The target is a bacterial DUF427 domain-containing protein.

Target sequence: MARAPHPGLPWGMRAIWNGQTLAKSSNTVIVEGNHYFPLEDVEQQFLRPSDTHTVCPWKGTASYYTVEVEGLTNPDAAWYYPEPKEAAENIRGRVAFWKGVVVSEN

Starting minibinder: DREEREIAEMRRYIEDMVSLFRRFLSEEDYEEIRSIVDRWFEENKNLSFEELVEREDELFDKIKEIVKSKLSERELDELREYLFENGFPPYFS

Structure prediction before any mutation:
């Protein structure tokens, strides 16, 4: 209720880049200001593997995806924690976006 | 002892991350964020590592409020890229 964006409309989050919806979910988790989308709500055909990793001492190691839409690439524009530490179990495998990917209410 | 090392590592990580903000903020705003981090650890000095981690969103929310109030969207994008270049996730979406 407190997070409903518009009266009378379904609410949820969308991630959009280069005119394509990369993810749409009413079940994101917010951690440190980032929306983490359930993997099943992500259009995985737009994601390419990346060798990039970053490490948080209490969340664990983040892995990244490169986003590719219609031949354009956005390197490392998505990340996830495949094997999070206990404190980050709530975001295991969920996907977050940045780097020009617009995350907004539906 | 192990817990003390984990808490020190958490603090060092946050301090290292915040040190990168200096490039984007006035000295006054940078010192305000540093003071917030120092106070948060002091106020919670008797908590376990697990308890500190459960409350880390309180700290990040305070930092986020200052950063977003002082930086334009373009500058925030630049900060997030700088964090990423230095091995941190792109916080503060």
């Amino acid at each position: 209720m407190a997070r409903a964006p518009h009266p009378g409309l379904p609410w949820g989050m969308r991630a959009i880049w280069n005119g394509q919806t990369l993810a749409k979910s009413s079940n994101t988790v917010i951690v440190e200001g980032n929306h983490y989308f359930p993997l099943e709500d992500v259009e995985q055909q737009f994601l390419r593997p990346s060798d990039t990793h970053t490490v948080c001492p209490w969340k664990g190691t983040a892995s990244y995806y490169t986003v590719e839409v219609e031949g354009l690439t956005n390197p490392d524009a998505a990340w996830y924690y495949p094997e999070p530490k206990e404190a980050a179990e709530n975001i295991r495998g969920r996907v977050a976006f940045w780097k020009g990917v617009v995350v907004s209410e539906n | 002892d192990r817990e003390e090392r984990e808490i020190a590592e958490m603090r060092r990580y946050i301090e290292d991350m915040v040190s990168l903000f200096r490039r984007f903020l006035s000295e006054e705003d940078y010192e305000e964020i540093r003071s917030i981090v120092d106070r948060w650890f002091e106020e919670n000095k008797n908590l376990s590592f697990e308890e500190l981690v459960e409350r880390e969103d309180e700290l990040f929310d305070k930092i986020k409020e200052i950063v977003k109030s002082k930086l334009s969207e373009r500058e925030l994008d630049e900060l997030r890229e700088y964090l990423f270049e230095n091995g941190f996730p792109p916080y503060f979406s």

All structures and binding effects here are computed, and only experiments could confirm them.

Q: In the binder, what follows from changing phenylalanine 60 to histidine in helix 3 and phenylalanine 84 to alanine in helix 4?

A: The mutant ranks far lower than the starting design, which remains the baseline. Phe60 lay against the target's Glu32 and Trp58, and Phe84 against its Thr52, Thr54, Tyr64, Asp76 and Trp98. The mutant cannot be placed reliably on the target. Lost hydrophobic burial is a plausible cause, though the two effects cannot be separated.

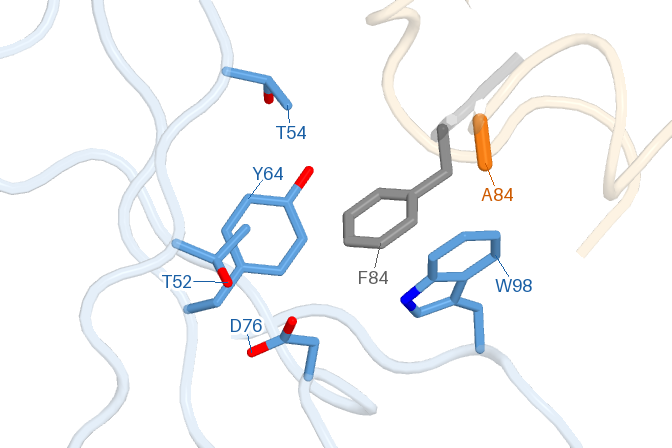
Phenylalanine 84 (old side chain, gray) to alanine (new, orange), with target Thr52, Thr54, Tyr64, Asp76 and Trp98 in blue. These views use one predicted model apiece and draw its polar contacts as dashes; the description keeps to bonds found in a majority of the models.

Q: How does lysine 64 to proline in helix 3 fare alongside proline 90 to glycine in the C-terminal loop?

A: The pair is predicted to diminish binding greatly. Position 64 loses only a faint touch on target Gly33, but proline can disrupt a helix. Gly90 gives up proline's contacts with target Trp79 and Trp98, which may also be costly. Hydrogen bonds form from its backbone to target Asn34 and from binder Tyr91 to target Glu32, while binder Glu56 leaves target Trp58.

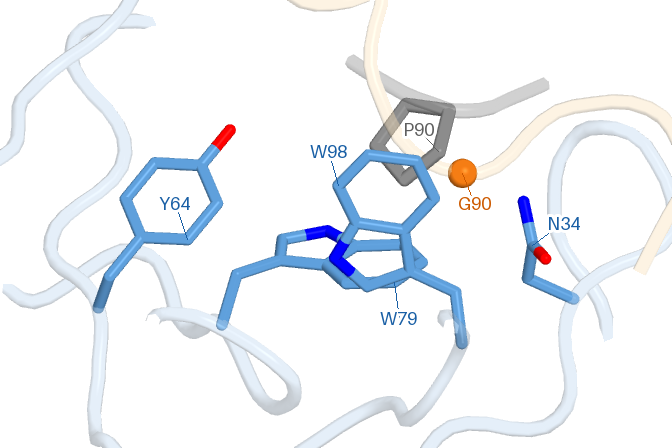
Proline 90 to glycine, with target Asn34, Tyr64, Trp79 and Trp98.

Q: What does glutamate 56 to methionine do in helix 3?

A: It is predicted to boost binding and becomes the baseline. Both side chains rest against the target's Glu32 and Trp58, but methionine probably helps by removing charge repulsion with Glu32 and offering Trp58 a nonpolar partner. Binder Tyr13 gains a hydrogen bond to the backbone of target Val55. Binder Pro90 now meets target Tyr64 and hydrogen-bonds through its backbone to target Asn34.

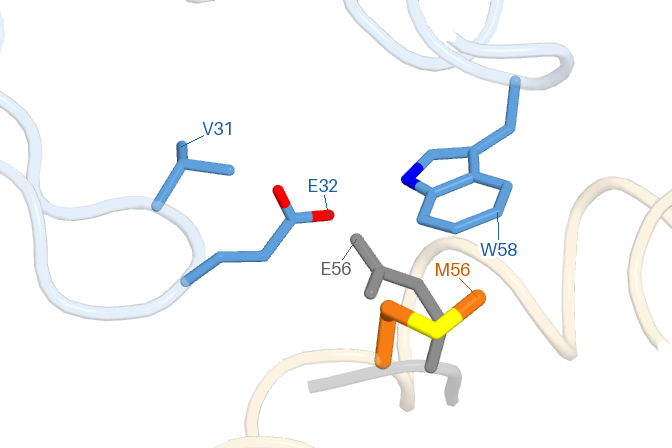
Glutamate 56 to methionine, with target Val31, Glu32 and Trp58.

Q: What about methionine 56 to valine, with phenylalanine 88 to methionine in the loop?

A: This is a predicted loss, so Met56 stays. The shorter valine meets target Glu32 but no longer reaches Trp58, a possible cause. Met88 only grazes the target, as phenylalanine did. The loss comes despite a new backbone hydrogen bond between binder Gly87 and target Val55 and a contact between binder Pro89 and target Cys56.

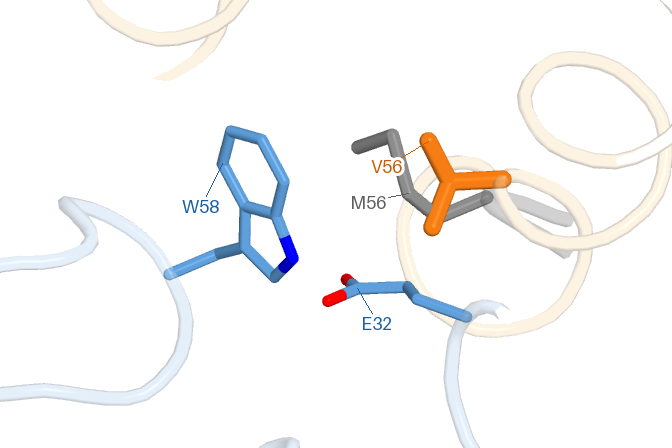
Methionine 56 to valine, with target Glu32 and Trp58.

Q: How does the binder respond to phenylalanine 49 to glutamine in helix 3, plus phenylalanine 88 to leucine?

A: It is predicted to bind more weakly than the baseline. Phe49 sat against target Trp58, which the polar glutamine only skims. Position 88 brushes target Thr54 either way, so any cost there might lie in the loop's shape. Neither mutation can be singled out.

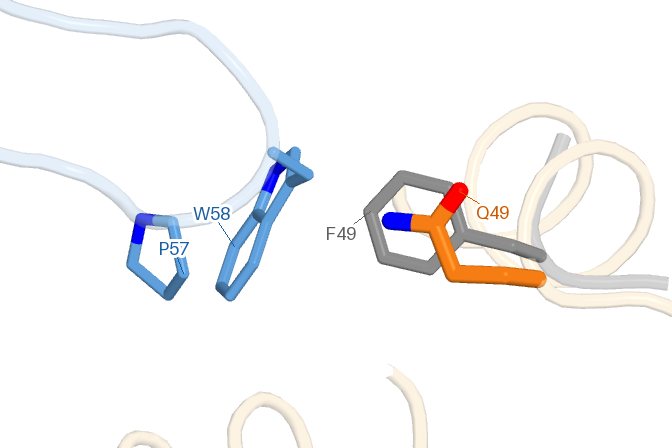
Phenylalanine 49 to glutamine, with target Pro57 and Trp58.

Q: What is the effect of glutamate 50 to leucine in helix 3?

A: It is predicted to be neutral, and the baseline stands. Leucine turns a glancing touch on target Ala87 into a full contact, but that small nonpolar surface apparently offers little reward.

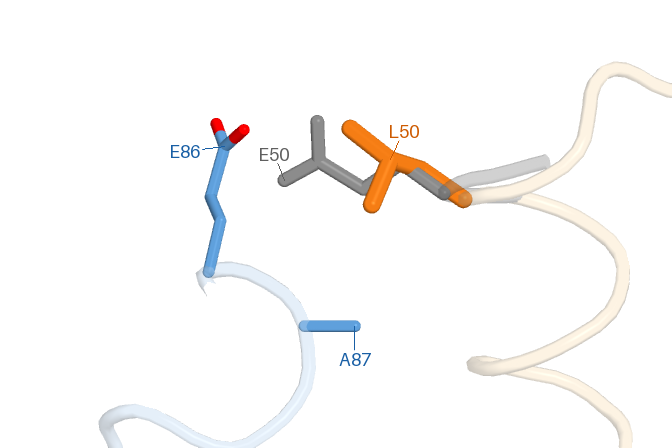
Glutamate 50 to leucine, with target Glu86 and Ala87.

Q: Where does a mutant with glutamate 50 to aspartate and phenylalanine 60 to tyrosine rank?

A: It ranks lower and is set aside. Asp50 has no lasting contact with the target, and Tyr60 keeps target Glu32 but loses Trp58. The hydrogen bonds from binder Tyr13 to target Val55 and from binder Pro90 to target Asn34 also disappear. The added hydroxyl may shift the fit, although aspartate, a poor helix former, could contribute.

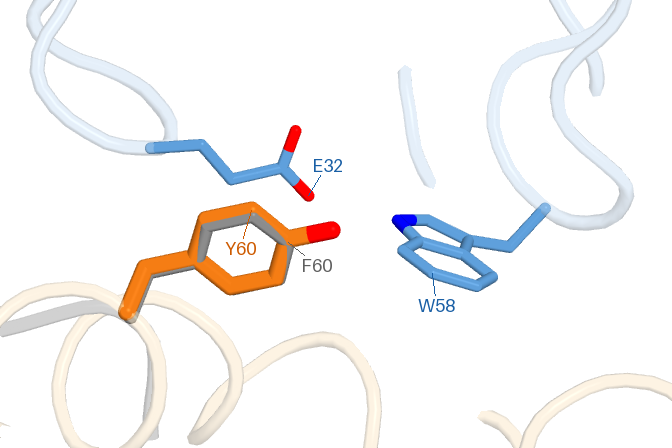
Phenylalanine 60 to tyrosine, with target Glu32 and Trp58.

Q: What comes of methionine 10 to valine in helix 1?

A: Predicted binding is about the same, so Met10 is retained. Valine keeps the contact with target Trp58 and adds Pro57, suggesting that a smaller hydrophobic group suffices. Target Cys56 trades binder Tyr13 for Tyr91, and binder Met56 slips off target Glu32.

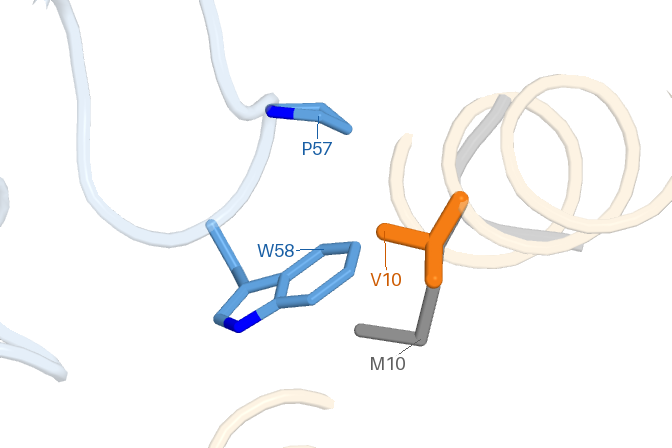
Methionine 10 to valine, with target Pro57 and Trp58.

Q: In the loop, what results from glycine 87 to lysine together with proline 90 to isoleucine?

A: The combination is predicted to be deleterious. Lys87, like glycine, only skirts the target. Ile90 loses the hydrogen bond to target Asn34 and the contacts with Tyr64, Trp79 and Trp98, merely brushing Glu32. Binder Tyr91 moves from target Glu32 to Tyr64 and Trp79, and binder Phe84 leaves target Thr54. Either mutation could be reshaping the loop, since glycine and proline both have unusual backbone preferences.

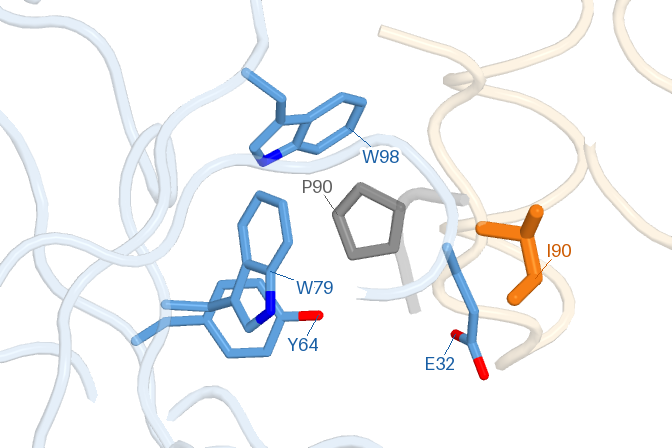
Proline 90 to isoleucine, with target Glu32, Tyr64, Trp79 and Trp98.

Q: How do tyrosine 13 to phenylalanine, in helix 1, and proline 90 to tyrosine compare with the baseline?

A: Together they rank lower. Phe13 still covers target Cys56, Pro57 and Trp58 but lacks the hydroxyl that bonded to the Val55 backbone. Tyr90 keeps the target's Asn34, Trp79 and Trp98 and loses its Tyr64. Giving up proline's rigid ring may matter, but the pairing leaves that unresolved.

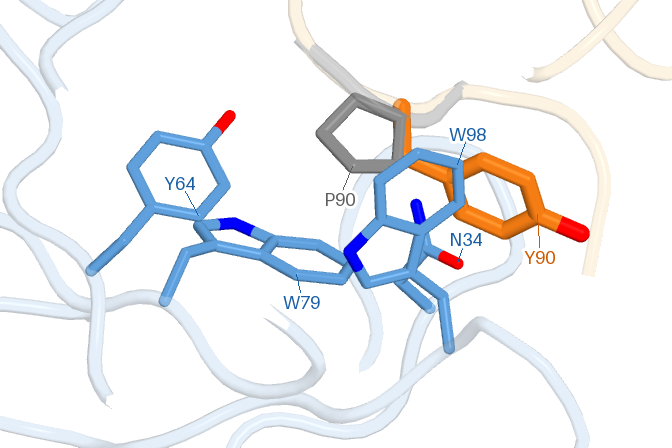
Proline 90 to tyrosine, with target Asn34, Tyr64, Trp79 and Trp98.

Q: What happens with tyrosine 13 to tryptophan and phenylalanine 84 to tryptophan?

A: A large loss is predicted, and the baseline holds. Trp13 preserves tyrosine's contacts, while Trp84 loses only target Thr54. Binder Glu9 leaves target Pro57 and binder Pro90 loses its bond to target Asn34, though binder Tyr91 gains one to target Lys59. These modest shifts hardly explain the drop; one or both larger rings may fit poorly.

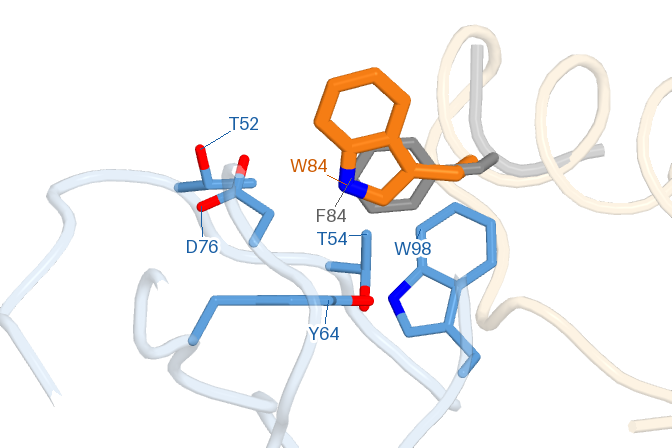
Phenylalanine 84 to tryptophan, with target Thr52, Thr54, Tyr64, Asp76 and Trp98.

Q: What do proline 89 to alanine and serine 93 to glutamine do in the loop?

A: The mutant is predicted to bind more tightly and becomes the baseline. Ala89, like proline, only lightly touches target Thr54, Tyr64 and Tyr81. Gln93 exchanges serine's hydrogen bond to target Asn34 for faint contacts with Asn34 and Trp98. Binder Tyr91 gains a hydrogen bond to target Lys59, while binder Tyr13 loses its bond to target Val55. The loop may settle more comfortably, but the contacts give no clear explanation, and neither mutation can take sole credit.

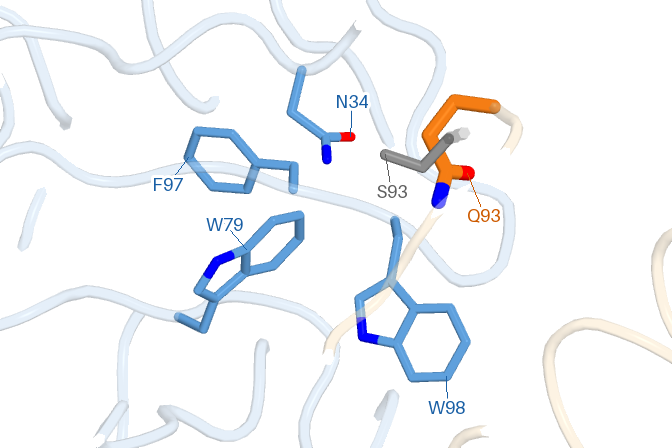
Serine 93 to glutamine, with target Asn34, Trp79, Phe97 and Trp98.

Q: How does proline 90 to glutamate fare by itself?

A: It is predicted to diminish binding, so Pro90 stays. Glutamate keeps the backbone bond to target Asn34 and the contact with Trp79, but loses Tyr64 and Trp98. Binder Tyr91 swaps its bond to target Lys59 for contact with Trp58, and binder Phe60 leaves target Glu32. A flexible, charged side chain probably suits this aromatic cluster less well than proline's compact ring.

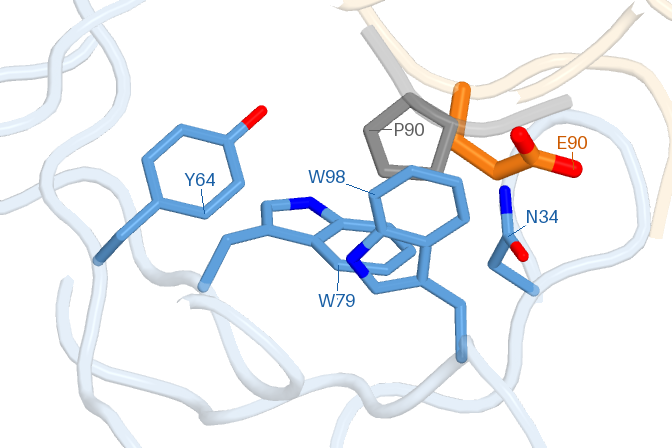
Proline 90 to glutamate, with target Asn34, Tyr64, Trp79 and Trp98.

Q: What does phenylalanine 49 to tyrosine change?

A: The ranking is essentially level, and Phe49 is kept. The ring still lies against target Trp58, and the hydroxyl adds a hydrogen bond to the backbone of target Pro57. That bond may simply replace one to water.

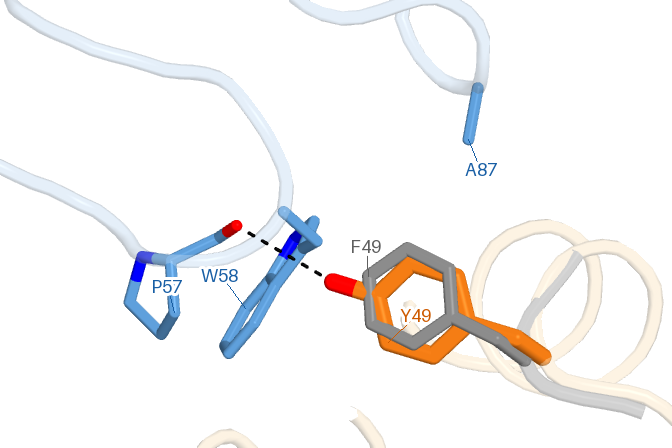
Phenylalanine 49 to tyrosine, with target Pro57, Trp58 and Ala87.

Q: What follows from glutamate 81 to isoleucine in helix 4, combined with proline 90 to leucine?

A: The result is a predicted loss. Ile81 makes fuller contact with target Trp98, and Leu90 keeps all of proline's partners. Binder Tyr13 regains its bond to target Val55, but binder Tyr91 loses its bond to target Lys59, and binder Glu50 approaches the like-charged target Glu86. If position 90 is responsible, proline's backbone constraint may matter beyond its contacts.

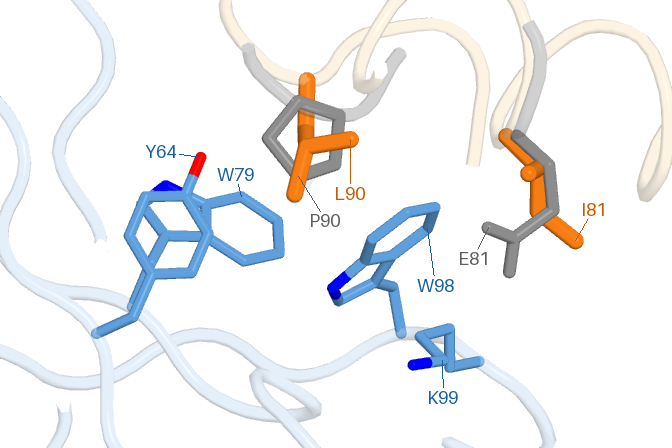
Proline 90 to leucine and glutamate 81 to isoleucine, with target Tyr64, Trp79, Trp98 and Lys99.

Q: What is the effect of phenylalanine 49 to valine with phenylalanine 60 to isoleucine?

A: The pair is predicted to be neutral and is not adopted. Both positions lose target Trp58, though Ile60 still meets Glu32, to which binder Tyr91 gains a hydrogen bond. Neither ring seems indispensable, perhaps because other binder residues still surround Trp58.

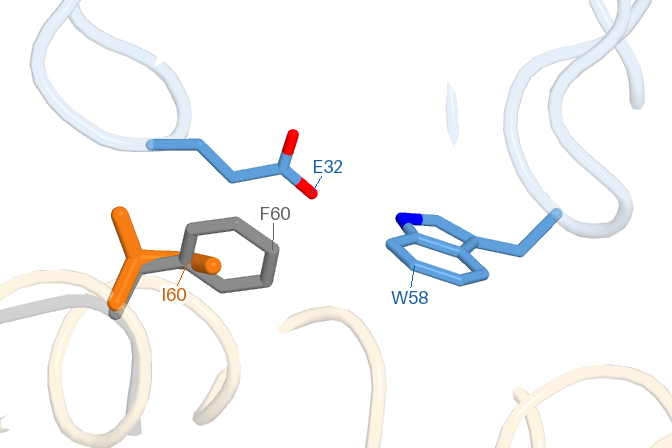
Phenylalanine 60 to isoleucine, with target Glu32 and Trp58.

The best design carries glutamate 56 to methionine, proline 89 to alanine and serine 93 to glutamine. It ranks far higher than the start, and its interface is modelled with confidence.

Final minibinder: DREEREIAEMRRYIEDMVSLFRRFLSEEDYEEIRSIVDRWFEENKNLSFEELVERMDELFDKIKEIVKSKLSERELDELREYLFENGFAPYFQ

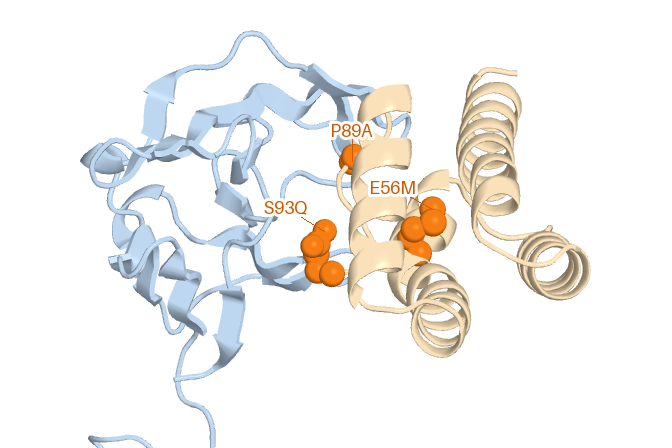
The final complex, with the target pale blue, the binder pale orange and side chains that differ from the start as orange spheres.

The predictions favor a binder that covers two aromatic patches. Around target Trp58, the binder supplies Met10, Tyr13, Ile14, Phe49, Val53, Met56 and Phe60. Position 56 does best with a long, uncharged side chain that reaches Trp58 without repelling target Glu32. Positions 10, 49 and 60 tolerate some smaller hydrophobic replacements.

Around target Tyr64, Trp79 and Trp98, the predictions favor keeping binder Phe84 and Pro90. Mutants with alanine or tryptophan at 84 rank far lower, although both carry a second mutation, and every mutant lacking Pro90 ranks lower. The loop does best with Ala89 and Gln93 together, with binder Tyr91 bonding to target Lys59.

The changes to avoid are a negative charge at binder position 56 or 90 and, less certainly, proline within helix 3 or tryptophan at 13 or 84. An extra contact or hydrogen bond alone does not ensure a predicted gain.